Student: The target is a type II toxin-antitoxin system HicB family antitoxin from Parahaliea.

Target sequence: MIKMMEVNGFRATVDYDPDIEMFRGEFVGLNGGADFFSDSVKGLKREAERSLKEFIAVCEERGLPVKKDYSGRFNVRVDPQLHEEAVQVARAAGISLNKLVEKALEHELKDSA

Starting nanobody, numbered sequentially along the chain: QVQLQESGGGLVQAGGSLRLSCAASERTLGIYAMGWFRQGPGKEREFAAAIYWLNDVRYYADSVKGRFTISRDNDKNTVYLQMNSLKPDDTAVYYCAARGFLSGGYFTDPSSYGYWGQGTQVTVSS

A model of the two together, with the target as the first chain:
């Protein structure tokens, strides 16, 4: 099962779509979306390269960056009691709330990999 | 900027056929997929069919498989929806949509399409 692939320095998720009996891939981290389809694993790379090339051409035409820029800043809404507990746990551990959240995210993403 | 113009809607008897057309403007470089969505009376807009521009992959909603055929004419920047064996339940406003490079997600998801036509009414009488 192909879950992730790398094409010319870009990563894509891949899954099989039984409704069309093809593999479907989508690049991650682009300043937009570029998906691709193939009925074979060998064809996935070819179609991914084609789709990525078209995406880059559009970005060049419009003067847009190809990769999405992640600043590391984002907003969340959580349960107020969870928020209070997170603040208390961070203080007890001697770290910022931002650092506590970062550690929690790293842990969750490692367990989900 | 891509502009979409639908045509071909109208009134038809059950069991009949219609062919919808959707012409895209001259800015085709940024279109990776085009499709049709429909909205029946009192219903949410739902996916009907799509075609992926790069290698002609075609996808149909289960409710229209075997009856509808999506196709395209690259020379005219046009996508077509041939609708056969029409049923009263097919009555809806049909919207053409195009997916550009700024759109992500599944091609059956309306939020993944950045350009929309005005819609054309299809009415199937019993």

All structures and outcomes here are computed predictions, with no measurement of binding behind them.

What does L29Q do in the binder's CDR1?

Tutor: Computed binding stays about level, so the starting sequence remains the working design. Leu29 rests against the target's Glu61, which glutamine only grazes, while the binder's Tyr106 gains a hydrogen bond to target Asp17. The leucine contact may be worth little.

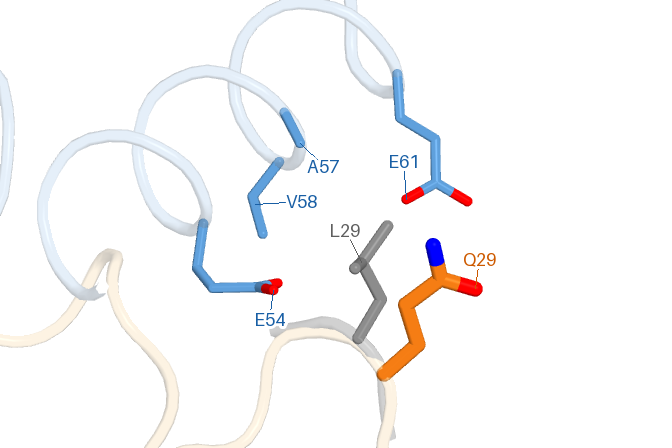
L29Q is shown with the old side chain in gray, the new one in orange, and target residues including Val58 and Glu61 in blue. The close-ups each come from a single predicted structure, whose polar contacts are dashed; the description keeps to bonds found in a majority of the models.

Student: What about L54K with Y59N, both in CDR2?

Tutor: This candidate ranks lower and is dropped. In the working design, Leu54 lies against the target's Arg50 and Ser51, its backbone hydrogen bonding to Arg50, and Tyr59 covers target Ile20. The candidate cannot be placed reliably, so its contacts are unknown. Lysine might be repelled by Arg50, or asparagine might be too small and polar to replace the ring.

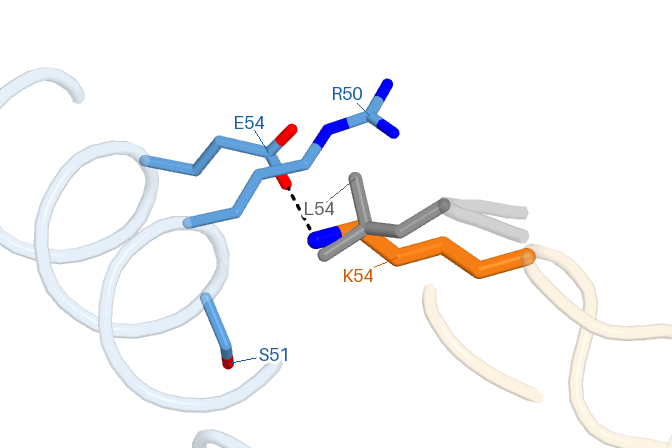
L54K is shown beside target Arg50, Ser51 and Glu54.

Student: How does F101Y fare in CDR3?

Tutor: The predicted effect is neutral, and Phe101 stays. Both rings meet the target's Phe55 and keep a backbone-to-backbone hydrogen bond with its Gly33. Tyrosine also reaches target Ala34 and Glu54, so there seems to be room for a hydroxyl, though it brings no clear benefit.

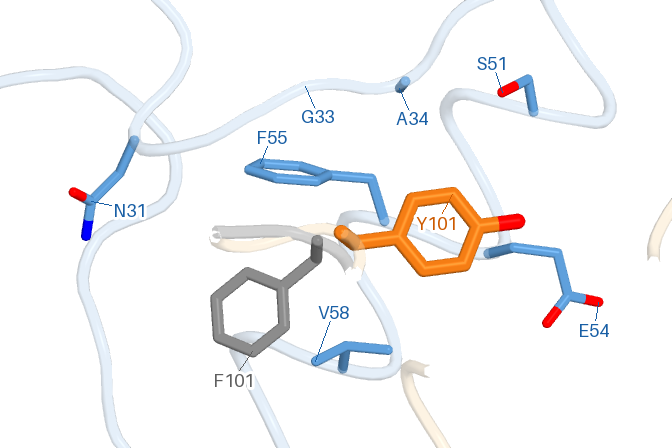
F101Y is shown among target residues including Gly33, Ala34, Glu54 and Phe55.

Student: And Y106N, further along that loop?

Tutor: It ranks about the same and is not kept. Tyr106 leans on the target's Arg24, whereas the shorter asparagine finds no lasting partner. The binder's Ser103 also loses its backbone hydrogen bond to target Gly33, suggesting that neither interaction is essential.

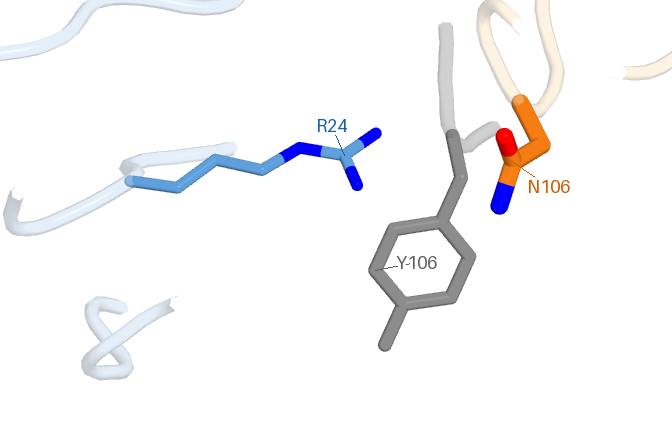
Y106N is shown next to target Arg24.

Student: What if Y106G removes that side chain altogether?

Tutor: Computed binding again holds steady, and the working design is unchanged. Glycine makes only faint contact with target Arg24, which supports the inference that the tyrosine ring contributes little here.

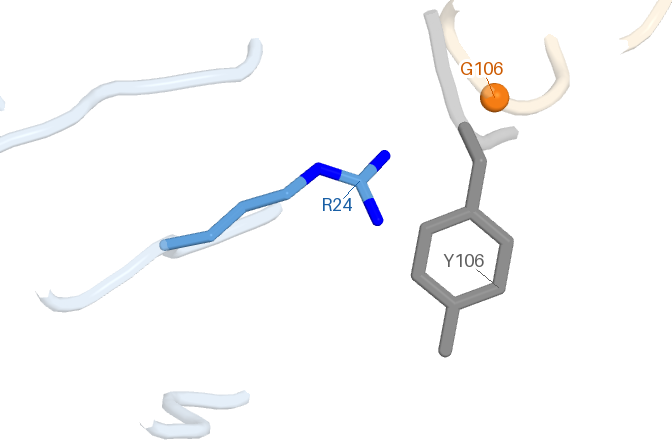
Target Arg24 is drawn with the binder's Y106G mutation.

Student: How about Y59G together with Y106T?

Tutor: The pair comes out behind in the prediction and is discarded. It removes the rings that touch target Ile20 and Arg24, and no dependable binding arrangement emerges. Binder position 106 tolerates asparagine and glycine, so suspicion falls on losing Tyr59, although threonine is not tested alone.

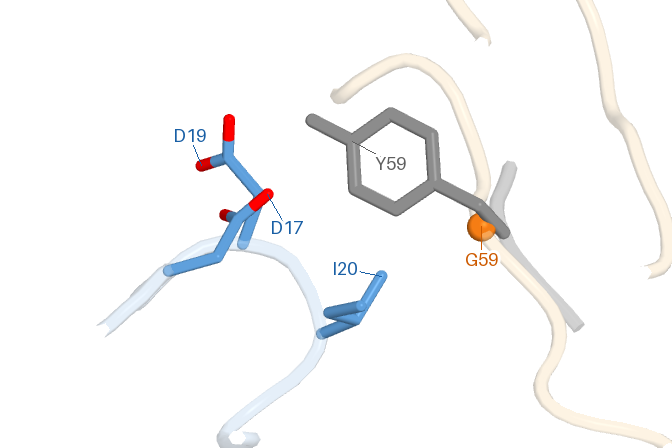
Y59G is shown near target Asp17, Asp19 and Ile20.

Student: Back in CDR1, what happens with L29A?

Tutor: The ranking hardly moves, so leucine stays. Alanine trades the packing against target Glu61 for glancing contact with Glu61 and Arg62. As with glutamine, a large hydrophobic side chain appears unnecessary beside this charged stretch of helix.

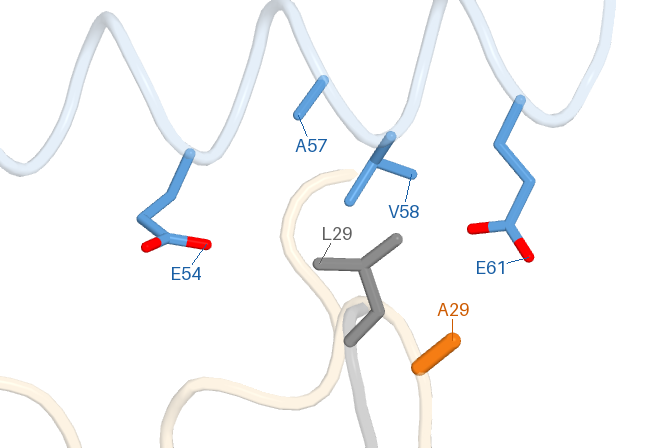
L29A is shown with target Glu54, Ala57, Val58 and Glu61.

Student: Suppose L29G is combined with N55R in CDR2?

Tutor: This candidate is expected to bind about as well, and is not adopted. Gly29 gives up target Glu61 and merely brushes Val58 and Arg62. Arg55 keeps asparagine's hydrogen bond to the target's Phe37 backbone and adds a salt bridge to its Glu47. Elsewhere, binder Tyr52 gains a hydrogen bond to target Asp35, but binder Ser103 and Tyr106 lose their respective holds on target Gly33 and Arg24. Gains and losses may cancel.

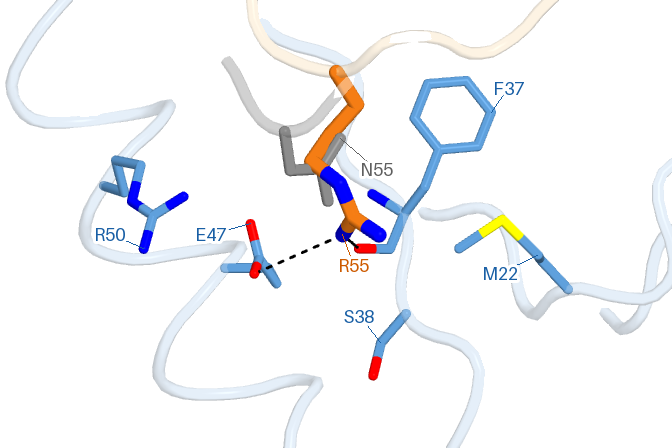
N55R is shown among target residues including Phe37, Glu47 and Arg50.

Student: What do G30V in CDR1 and R58Q in CDR2 do?

Tutor: They make no real difference to the prediction, and neither is kept. Gly30 skims target Val58, while the bulkier valine settles against target Arg62. Binder position 58 scarcely reaches target Ile20 with either side chain. The binder's Tyr32 gains contact with target Ala34, and its Ser103 loses the bond to target Gly33, perhaps offsetting the added packing.

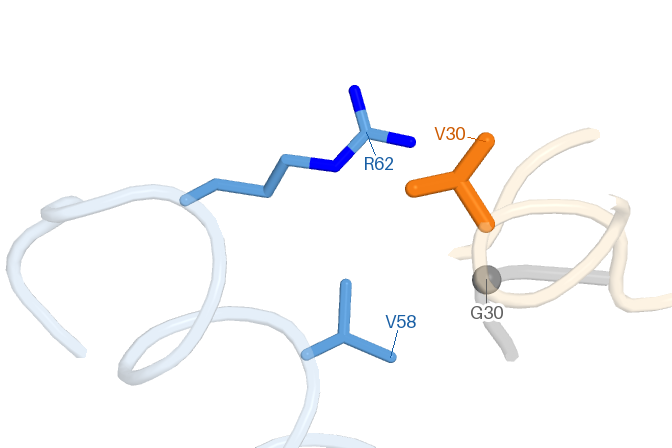
G30V is shown beside target Val58 and Arg62.

Student: What comes of F101W?

Tutor: It comes out ahead in the prediction and becomes the working design. Tryptophan preserves the backbone bond to target Gly33 and the contact with Phe55, and spreads onto the target's Ala34, Glu54 and Val58. Its larger double ring probably fills the space between loop and helix better, covering the hydrophobic Val58 as neither phenylalanine nor tyrosine does.

Other contacts shift too. Binder Tyr32 meets target Ala34, and binder Tyr52 gains hydrogen bonds to target Arg24 and Asp35. The binder's Asn55 loses its bond to the target's Phe37 backbone, and its Arg99 loses a salt bridge to Asp35.

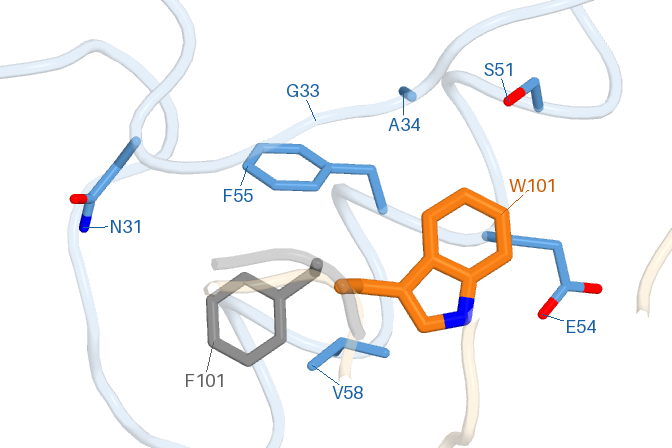
F101W is shown with target residues including Gly33, Ala34, Glu54, Phe55 and Val58.

Student: With Trp101 in place, what does N55Y do?

Tutor: Computed binding is essentially unchanged, so Asn55 stays. Asparagine now simply rests on target Phe37. Tyrosine extends over the target's Phe36, Phe37, Glu47 and Ser51 and hydrogen bonds to the Glu47 backbone. The contacts do not explain why this broader footprint earns nothing.

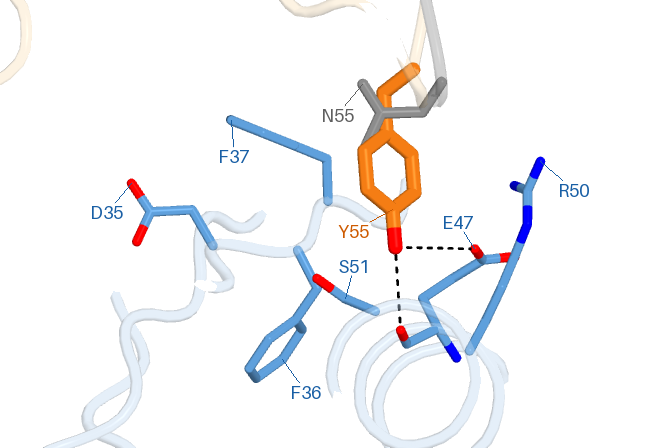
N55Y is shown with target residues including Phe36, Phe37, Glu47 and Ser51.

Student: And Y59F with S103R in CDR3?

Tutor: This candidate ranks level with the working design and is set aside. Phe59 keeps touching target Ile20 and Phe37, but loses tyrosine's packing against Asp17 and its hydrogen bonds to Asp17 and Arg24. Arg103, like serine, only grazes the target loop at Gly33.

Binder Asn55 gains hydrogen bonds to target Glu47 and the Phe37 backbone. Binder Tyr52 exchanges its bonds to target Arg24 and Asp35 for one to the Asp35 backbone, and binder Tyr32 slips off target Gly33. The ring at 59 may matter more than its hydroxyl, though these shifts could hide a cost.

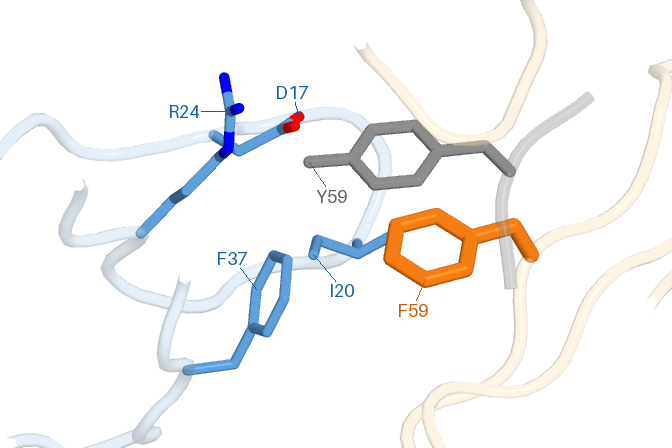
Y59F is shown with target Asp17, Ile20, Arg24 and Phe37.

Student: What about the CDR3 neighbours Y106R and F107V?

Tutor: Computed binding goes up by a large margin, and both mutations join the working design. Tyr106 has no stable target contact in the Trp101 background, whereas arginine forms a salt bridge with target Glu26 and lies along Arg24, despite their shared positive charge. Phe107 had been touching that Arg24, and valine has no persistent partner.

Binder Tyr52 loses its bond to target Arg24 and nestles against Asp35, while framework Asp62 approaches the target's similarly charged Asp19. The salt bridge is a plausible source of the gain, perhaps with valine making room, but neither mutation is tested alone.

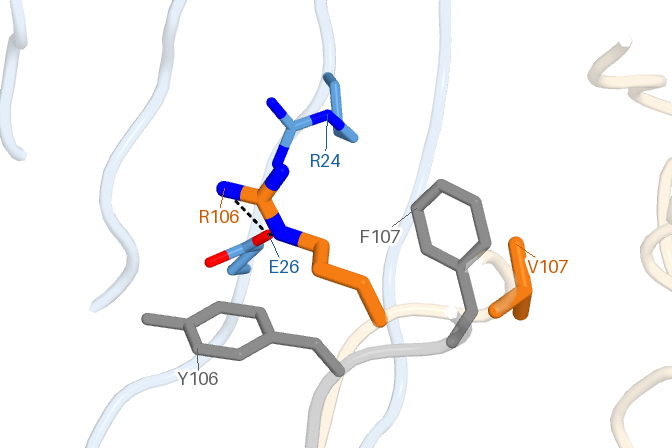
Y106R and F107V are shown beside target Arg24 and Glu26.

Student: How do M34V in CDR1 and R99K in CDR3 compare with that?

Tutor: Their predicted effect is negligible, and they are left out. Neither position holds a lasting target contact before or after. The binder's Tyr52 and Asn55 lose packing against target Asp35 and Phe37, respectively, at no apparent cost.

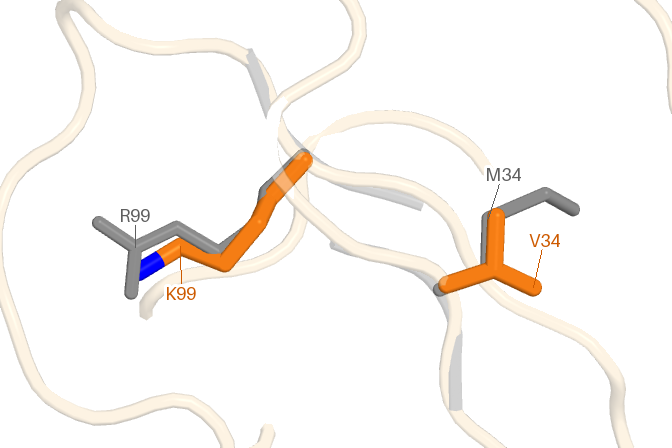
M34V and R99K are shown with no target residue near enough to draw.

Student: What happens with Y32R in CDR1 plus R106E?

Tutor: This is expected to be a weaker binder, so the working design stands. Tyr32 lies over target Gly33 and Ala34 and bonds to the Asp35 backbone. Arg32 instead touches Gly33, bonds to its backbone and makes a salt bridge with Asp35. At binder position 106, glutamate replaces the bridge to target Glu26 with a like-charge encounter and loses the Arg24 contact.

Binder Leu102 gains target Leu64, binder Tyr59 loses packing with target Asp17, and framework Asp62 eases away from target Asp19. Charge reversal at 106 is the likeliest cause, although Y32R may contribute.

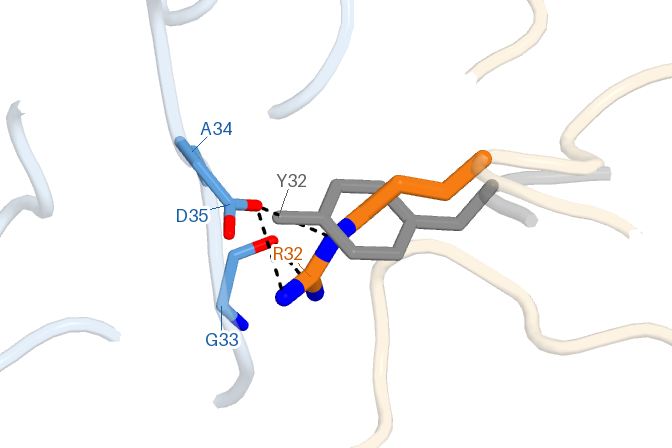
Y32R is shown with target Gly33, Ala34 and Asp35.

Student: What does Y52G do in CDR2?

Tutor: It ranks far lower and is rejected. Tyr52 hydrogen bonds to target Asp35 and sits against both Asp35 and Phe37. With glycine, the prediction gives no trustworthy placement for the binder. Since this mutation is made alone, it suggests that the tyrosine, offering both a flat ring and a polar tip, anchors the interface.

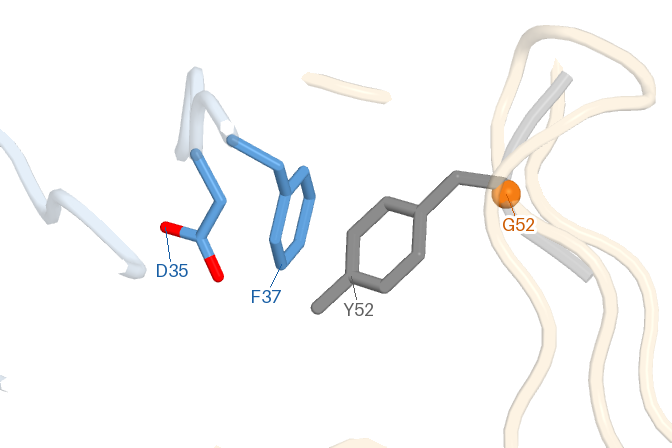
Y52G is laid onto the earlier design's pose, beside target Asp35 and Phe37.

Student: And G104S in CDR3?

Tutor: The prediction is much the same, and glycine stays. Gly104 has no regular partner, and serine just brushes target Gly32. A small side chain seems to fit without adding anything useful.

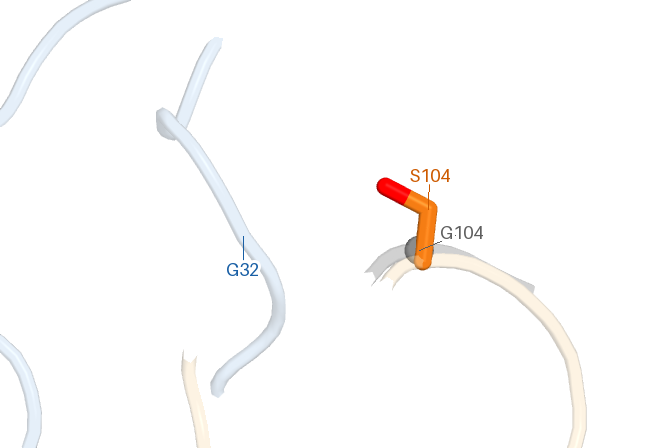
G104S is shown next to target Gly32.

Student: Which design is best overall?

Tutor: The one carrying F101W, Y106R and F107V. It ranks far higher than the start, with moderate confidence in its predicted interface.

Final sequence: QVQLQESGGGLVQAGGSLRLSCAASERTLGIYAMGWFRQGPGKEREFAAAIYWLNDVRYYADSVKGRFTISRDNDKNTVYLQMNSLKPDDTAVYYCAARGWLSGGRVTDPSSYGYWGQGTQVTVSS

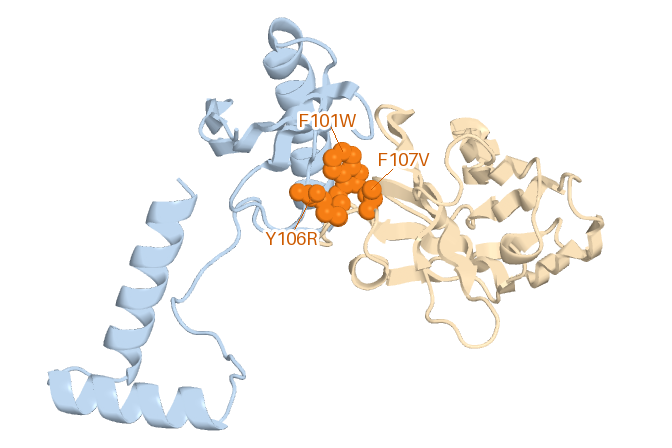
The whole final complex is shown with the target in pale blue, the binder in pale orange, and the side chains changed by F101W, Y106R and F107V as orange spheres.

Student: So what does this target want from a binder?

Tutor: The predictions favor a large aromatic at binder position 101, where tryptophan spans target Ala34, Phe55 and Val58 while its backbone bonds to Gly33. They favor tyrosine at 52 against target Asp35 and Phe37, and probably an aromatic ring at 59 over target Ile20 and Phe37. They also favor arginine at 106 reaching target Glu26, together with the smaller valine at 107. Binder Tyr32, Leu54 and Leu102 supply surrounding contacts, though their individual worth is untested.

The predictions argue most clearly against stripping the side chain from 52. More tentatively, because these mutations come in pairs, they disfavor small residues at 59, lysine at 54 near target Arg50, and glutamate at 106 near target Glu26. The substitutions at binder positions 29, 55 and 104 change little, even when they add contacts, so a larger footprint alone does not ensure stronger predicted binding.